The target is a GIY-YIG domain-containing protein from the Parcubacteria group, or possibly one domain of it. Its binding site combines strands and helices, with both hydrophobic and charged side chains.

Target sequence: MHYVYVLKSKKNDSLYIGITTNIIRRIEEHNTGDNISTKRYMPWVCVYFEGYFSKEDALKRETNLKVFGKAYGQLKGRIKNSLLMLKR

The binder is a nanobody, numbered sequentially along its chain rather than by an antibody scheme.

Starting sequence: QVQLVESGGSLVQPGGSLRLSCAASGRTISELIVGWFRQAPGKEREFVAAILVSRGMANYADSAKGRFTLSRDNTKNTVYLQMNSLKPDDTAVYYCAAQDEGIVFGYGFPPEYWGQGTQVTVSS

Backbone model:
Amino acid sequence: MHYVYVLKSKKNDSLYIGITTNIIRRIEEHNTGDNISTKRYMPWVCVYFEGYFSKEDALKRETNLKVFGKAYGQLKGRIKNSLLMLKR
Amino acid sequence: QVQLVESGGSLVQPGGSLRLSCAASGRTISELIVGWFRQAPGKEREFVAAILVSRGMANYADSAKGRFTLSRDNTKNTVYLQMNSLKPDDTAVYYCAAQDEGIVFGYGFPPEYWGQGTQVTVSS
Repeated sequence: MHYVYVLKSKKNDSLYIGITTNIIRRIEEHNTGDNISTKRYMPWVCVYFEGYFSKEDALKRETNLKVFGKAYGQLKGRIKNSLLMLKR
Repeated sequence: QVQLVESGGSLVQPGGSLRLSCAASGRTISELIVGWFRQAPGKEREFVAAILVSRGMANYADSAKGRFTLSRDNTKNTVYLQMNSLKPDDTAVYYCAAQDEGIVFGYGFPPEYWGQGTQVTVSS
């Protein structure tokens, strides 16, 4: 199973989008400073994930969400409450 | 640290073309998402386009699709915005912006790194 996941920074409310086969381990890596891209905005909380049996489908989804398209805007609208709830 | 310097803004007639440049320093653009925002007088800053430099994949606002093209030159550490078929509504200050790869760009939160802006004016 390939997961496309969304993290929200508790430091500055930035969103991070990634792909993994193990969400728990990957979140731990982001929150221990093991990723240069996310180190500055620790800690991170997972606010959404979706699973794909195909790695290719997961990669296409990840890329579309990262580069600010209609896919990203639609997703943010769908998880509006999840994003607001973690702001506290 | 990333520093961004825009260039190429000028006065152009409707239907004309311009190429904006965003030269980055401090880090390689292949580690970044680089994009463009614009702000017309009295309006909110709006997303124009962004490129995931490592994959060469770009996305465009509806207002830019079909007219604007992003490209990259890793040897010059520079991203280009080719703007064709310019209209008076394209008049704005254009800002280059960048974020670490993976950090979502421009949605509700400002990108980490900003240039000083370059003026594009399309006279009617």

All complexes here are computed, so every binding outcome is a prediction, not a measurement.

## Trial 1: positions 55, 57 and 105

What happens with R55->Y and M57->I in CDR2, plus F105->Y in CDR3? R55 forms a salt bridge with target E62 and a hydrogen bond to target T63. M57 rests against that threonine, and F105 against target F68.

The modelled interface deteriorates, and the starting design remains the current lead. No reliable placement emerges. Losing the charge pair may matter, but the three mutations cannot be separated.

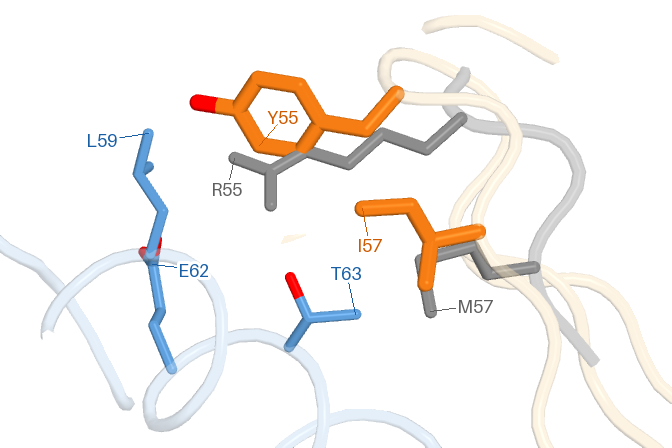
R55->Y and M57->I near target L59, E62 and T63, with old side chains gray, new ones orange and target residues blue. The close-ups each come from a single predicted structure, whose polar contacts are dashed; the text counts only contacts that most of the models share.

## Trial 2: positions 104 and 109

How do V104->I and F109->N fare in CDR3? V104 makes a backbone hydrogen bond with target L15 and nestles among target L15, I17 and Y72. F109 touches target S14.

The modelled interface is essentially unchanged, and neither mutation is kept. I104 preserves the valine's contacts, suggesting room for either branched side chain, while N109 only grazes the target.

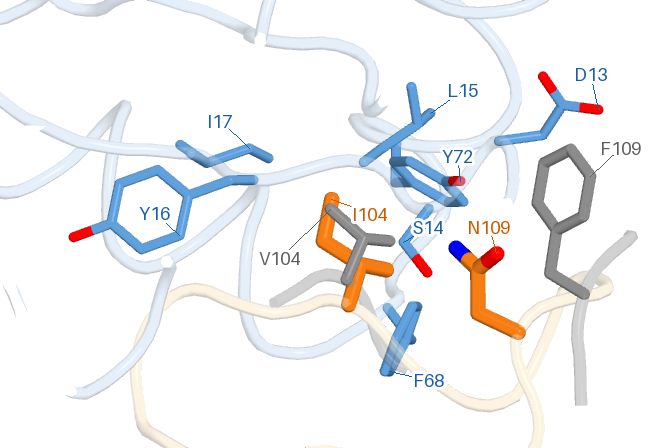
V104->I and F109->N near target S14, L15, I17 and Y72.

## Trial 3: positions 100 and 101

What comes of D100->F and E101->D in CDR3? D100 lies against target S37, while E101 brushes target Y16, S37 and K66.

The modelled interface improves, making this the current lead. F100 still meets target S37, and D101 gains a backbone hydrogen bond to it and a salt bridge with target K66. The shorter acid may position its charge better, though the phenylalanine could also contribute.

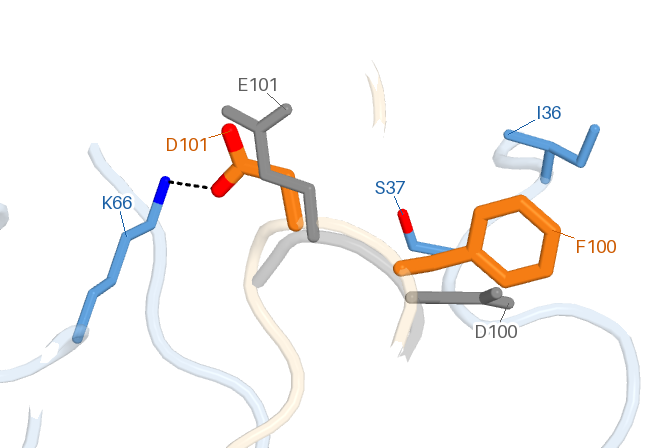
E101->D and D100->F beside target I36, S37 and K66.

## Trial 4: positions 52 and 102

What about L52->I in CDR2 with G102->R in CDR3? L52 contacts target T63, K66 and V67, and G102 makes a backbone hydrogen bond with target I17.

This pair makes the modelled interface deteriorate and is dropped. The binder's position becomes uncertain. Arginine may crowd a close backbone pairing, although the isoleucine is not ruled out.

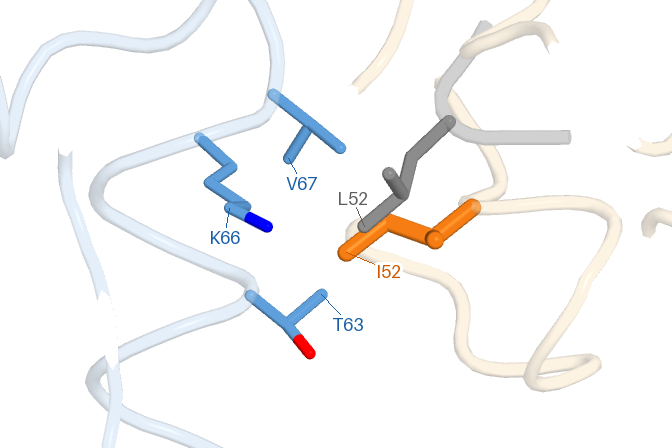
L52->I beside target T63, K66 and V67.

## Trial 5: positions 101 and 102

How does CDR3 respond to D101->Y and G102->Y? D101 bonds with target S37 and K66, and G102 with the backbone of target I17.

The modelled interface deteriorates sharply, so the current lead stands. There is no dependable complex to inspect, but tyrosine cannot replace the salt bridge, and two adjacent rings probably obstruct the loop's approach.

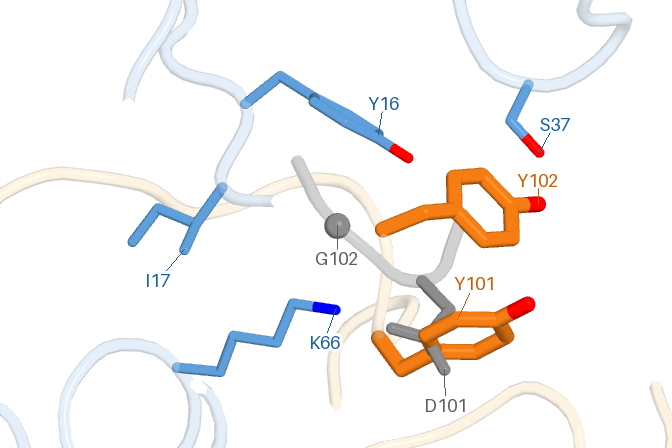
G102->Y and D101->Y near target Y16, I17, S37 and K66.

## Trial 6: positions 34, 59 and 110

What follows from V34->M in CDR1, N59->G in CDR2 and P110->N in CDR3? N59 hydrogen-bonds to the backbone of target V67 and F68. Neither V34 nor P110 consistently touches the target.

The modelled interface holds about level, and nothing is carried forward. G59 only skims its former partners, and the binder shifts. Its A50 reaches target V67, and its R55 and M57 reach target L59, but D101 loses its bond to target S37. Gains and losses may cancel.

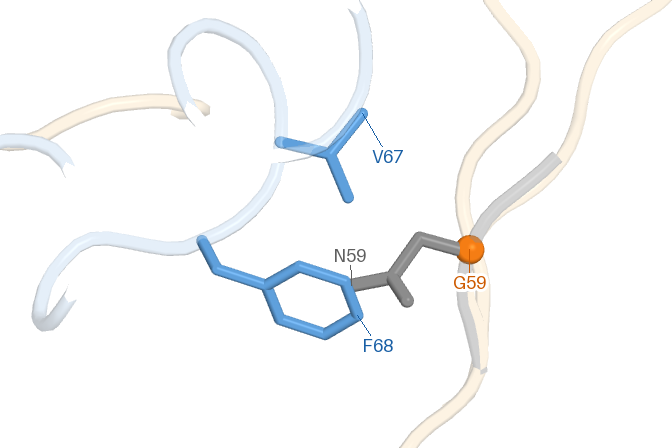
N59->G near target V67 and F68, with the old binder laid onto the new pose.

## Trial 7: positions 102 and 107

What do G102->I and Y107->M do in CDR3? The glycine pairs with the backbone of target I17, and the tyrosine leans on target Y72.

A large deterioration of the modelled interface leaves the current lead in place. No credible binding arrangement appears. Crowding at position 102 is again plausible, as is the loss of an aromatic contact.

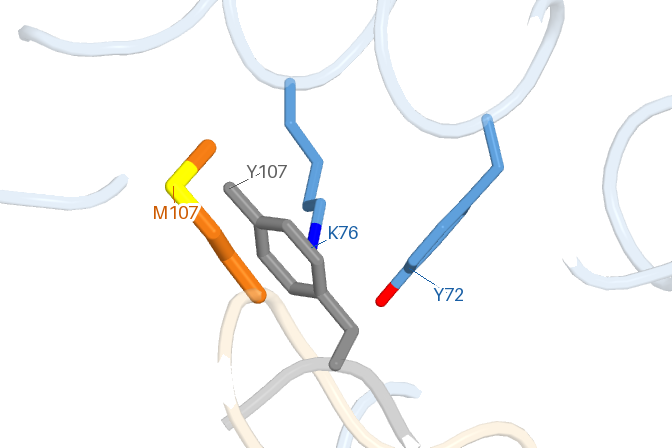
Y107->M near target Y72 and K76.

## Trial 8: positions 59 and 110

What if N59->G and P110->N come without V34->M? As before, N59 bonds to the backbone of target V67 and F68, while P110 has no stable partner.

Now the modelled interface improves, and both mutations enter the current lead. The binder resettles, bringing its F47 and A50 against target V67 and its L52 against target E62, though D101 again releases target S37. Removing the asparagine side chain may permit a closer hydrophobic fit, and replacing proline may relax CDR3. Comparison with trial 6 suggests that M34 offset the gain, presumably indirectly, since it makes no lasting target contact.

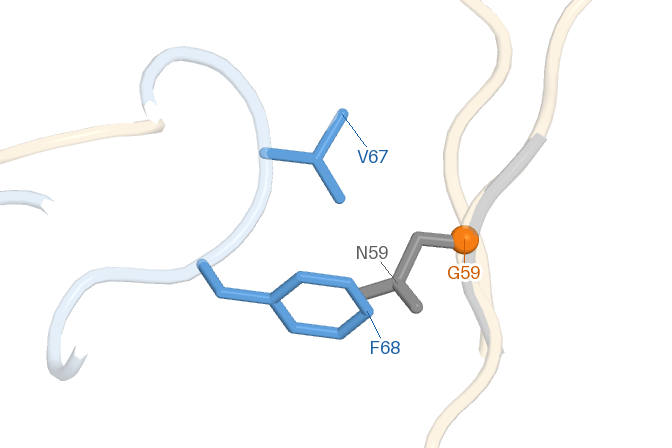
N59->G beside target V67 and F68, with the old binder superimposed on the new pose.

## Trial 9: positions 52 and 59

How does CDR2 take L52->I with the reversal G59->N? L52 touches target E62, T63 and K66, while G59 sits at the fringe of target V67 and F68.

The modelled interface deteriorates markedly, and the pair is discarded. I52 and N59 both contact target V67, but the binder's framework residue F47 loses target V67 and F68. The restored asparagine may hold the framework off this hydrophobic patch, though it is not tested alone.

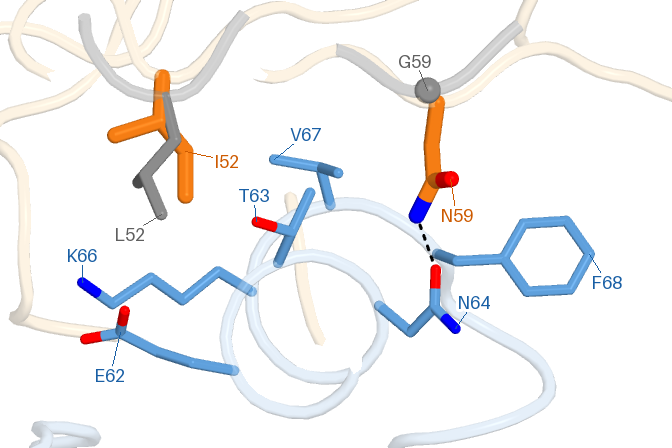
L52->I and G59->N near target E62, T63, K66, V67 and F68.

## Trial 10: positions 58, 104 and 108

Where do A58->S in CDR2 and V104->M and G108->I in CDR3 take the design? A58 grazes target T63, and G108 grazes target K66, G69 and Y72. V104 pairs with the backbone of target L15 and contacts target I17 and Y72.

The modelled interface deteriorates severely, and none is retained. Without a trustworthy complex the cause is unclear. Methionine may fit poorly where branched residues sat, or isoleucine may distort the loop.

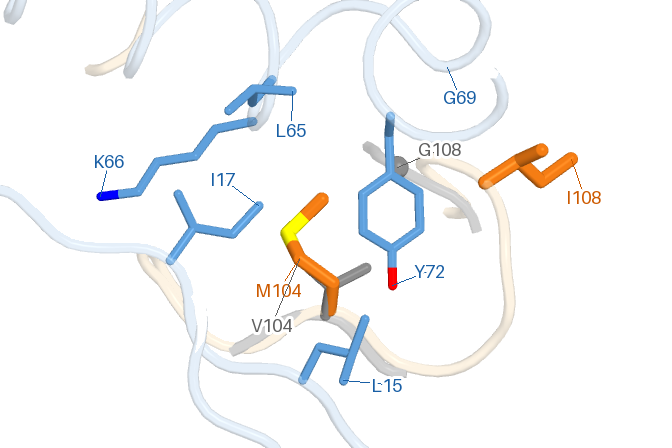
V104->M and G108->I near target L15, I17, K66, G69 and Y72.

## Trial 11: positions 52, 105 and 109

What results from L52->I in CDR2 with F105->H and F109->L in CDR3? L52 meets target E62, T63 and K66. F105 now lies on target S14 and Y41, and F109 on target V67.

Together they improve the modelled interface and join the current lead. I52 keeps target T63 and K66, H105 has no persistent partner, and L109 lightly touches target K66 and V67. These sparser contacts do not explain the gain.

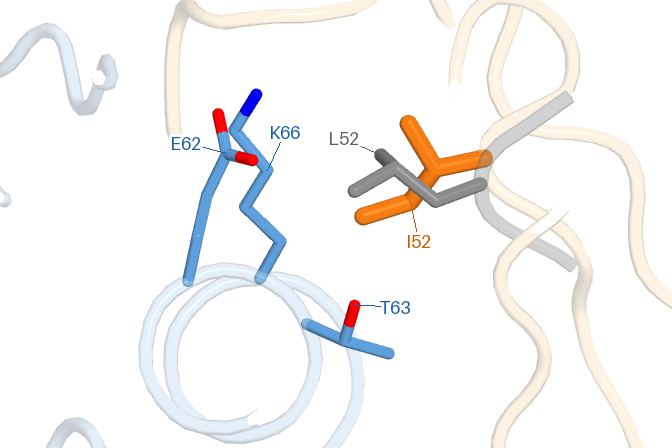
L52->I beside target E62, T63 and K66.

## Trial 12: positions 55 and 57

How do R55->Y and M57->I behave in the current lead? R55 forms a salt bridge with target E62 but sits near the like charge of target K66. M57 contacts target L59 and T63.

The modelled interface deteriorates greatly, so both old residues stay. Y55 lies against target I19 and L59, and I57 keeps the methionine's partners. The lost salt bridge is the likeliest cause, apparently outweighing any relief from repulsion, though I57 may share responsibility.

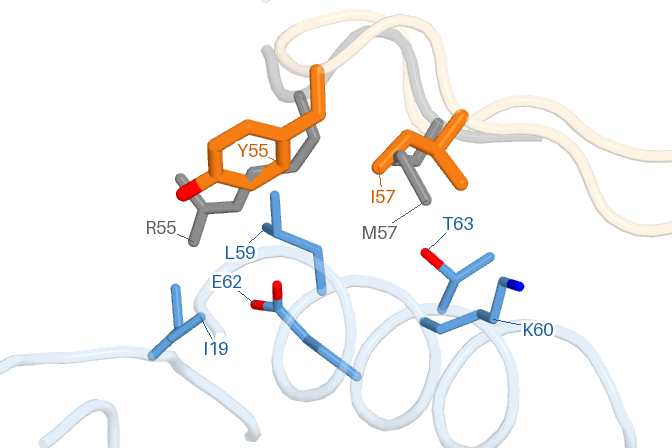
R55->Y and M57->I among target I19, L59, E62 and T63.

## Trial 13: position 52

What does the single reversal I52->L do? The isoleucine in CDR2 rests on target T63 and K66.

The modelled interface deteriorates steeply, and isoleucine stays. L52 keeps both contacts and adds target E62, so contacts alone do not explain the drop. Isoleucine's branching near the backbone may suit this helix better. Its benefit here suggests that the accompanying mutations, or the different background, account for trials 4 and 9.

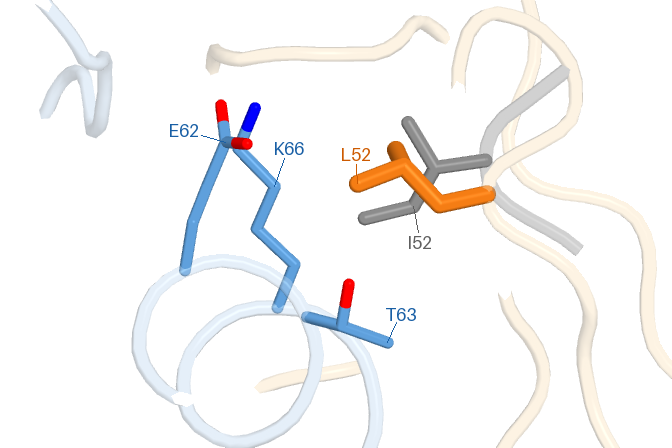
I52->L beside target E62, T63 and K66.

## Trial 14: positions 102 and 109

What happens with two serines in CDR3, G102->S and L109->S? G102 has its backbone bond with target I17, and L109 brushes target K66 and V67.

The modelled interface deteriorates, and neither is adopted. S109 hydrogen-bonds to the backbone of target G69. S102 touches target Y16 but loses the bond to target I17, while the binder's D101 trades its salt bridge with target K66 for a backbone hydrogen bond. Even a small side chain at 102 may disturb the pairing, though S109 could contribute.

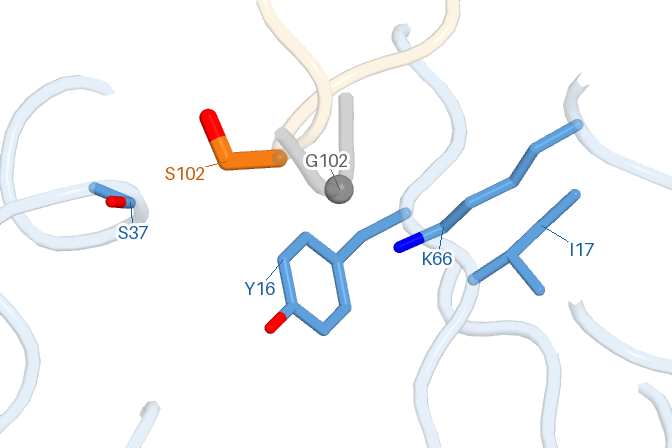
G102->S near target Y16, I17, S37 and K66.

## Trial 15: positions 33 and 107

How do I33->Y in CDR1 and Y107->F in CDR3 work out? I33 lies against target K66, and Y107 against target G73.

Deterioration of the modelled interface is pronounced, and the current lead is unchanged. The binder finds no convincing position. A ring at 33 may crowd the target lysine, or the hydroxyl at 107 may matter.

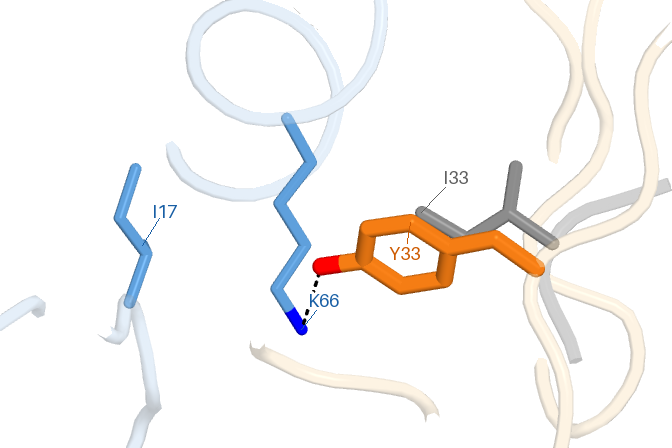
I33->Y near target I17 and K66.

## Trial 16: position 105

What does H105->N do by itself? This CDR3 histidine makes no consistent target contact.

The modelled interface improves, and the mutation is kept. N105 also lacks a regular partner, but the binder's I103 exchanges target Y41 for target Y16 and W44, and its V104 gains side-chain contact with target L15. Asparagine may favor a loop shape that seats these neighbors better.

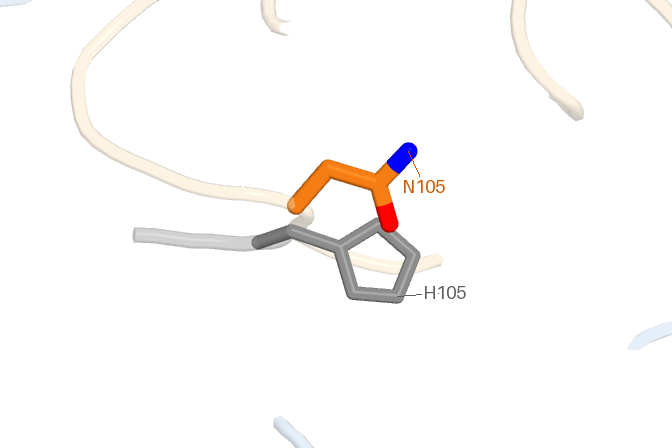
H105->N, with no target residue close enough to be drawn.

## What the target favors

The design from trial 16 is the best overall, with a confidently modelled interface that is greatly improved over the start. It carries L52->I, N59->G, D100->F, E101->D, F105->N, F109->L and P110->N.

Final sequence: QVQLVESGGSLVQPGGSLRLSCAASGRTISELIVGWFRQAPGKEREFVAAIIVSRGMAGYADSAKGRFTLSRDNTKNTVYLQMNSLKPDDTAVYYCAAQFDGIVNGYGLNPEYWGQGTQVTVSS

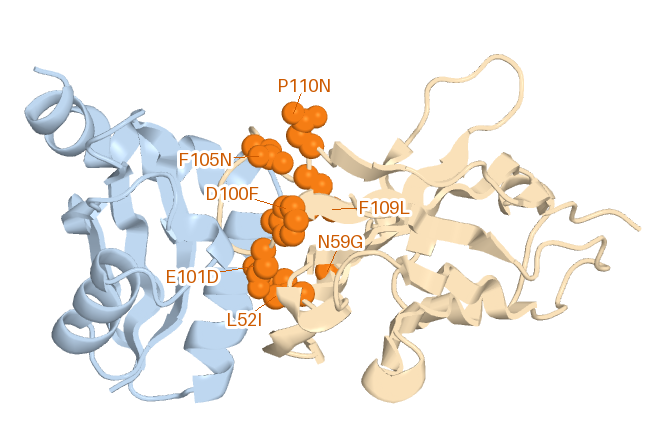
The final complex, with the target pale blue, the binder pale orange and side chains that differ from the start shown as orange spheres.

The predictions favor a CDR3 that pairs its backbone with target L15 and I17. This calls for glycine at binder position 102 and branched hydrophobic residues at 103 and 104, facing target Y16 and W44 and target L15, I17 and Y72, respectively. Asparagine suits binder position 105, and the binder's Y107 covers target Y72, G73 and K76.

Along the target's helical face, they favor complementary charges, with binder R55 at target E62 and binder D101 at target K66. Isoleucine at 52 fits against target T63 and K66, flanked by the binder's I33 and M57. Glycine at 59 appears to let binder F47, A50 and L109 gather around target V67, with F47 also reaching target F68.

The predictions argue against leucine at binder position 52 in this arrangement. Less certainly, because these mutations come in groups, they discourage adding a side chain at 102, removing either salt bridge, adding bulk at 33, 34 or 108, and replacing Y107.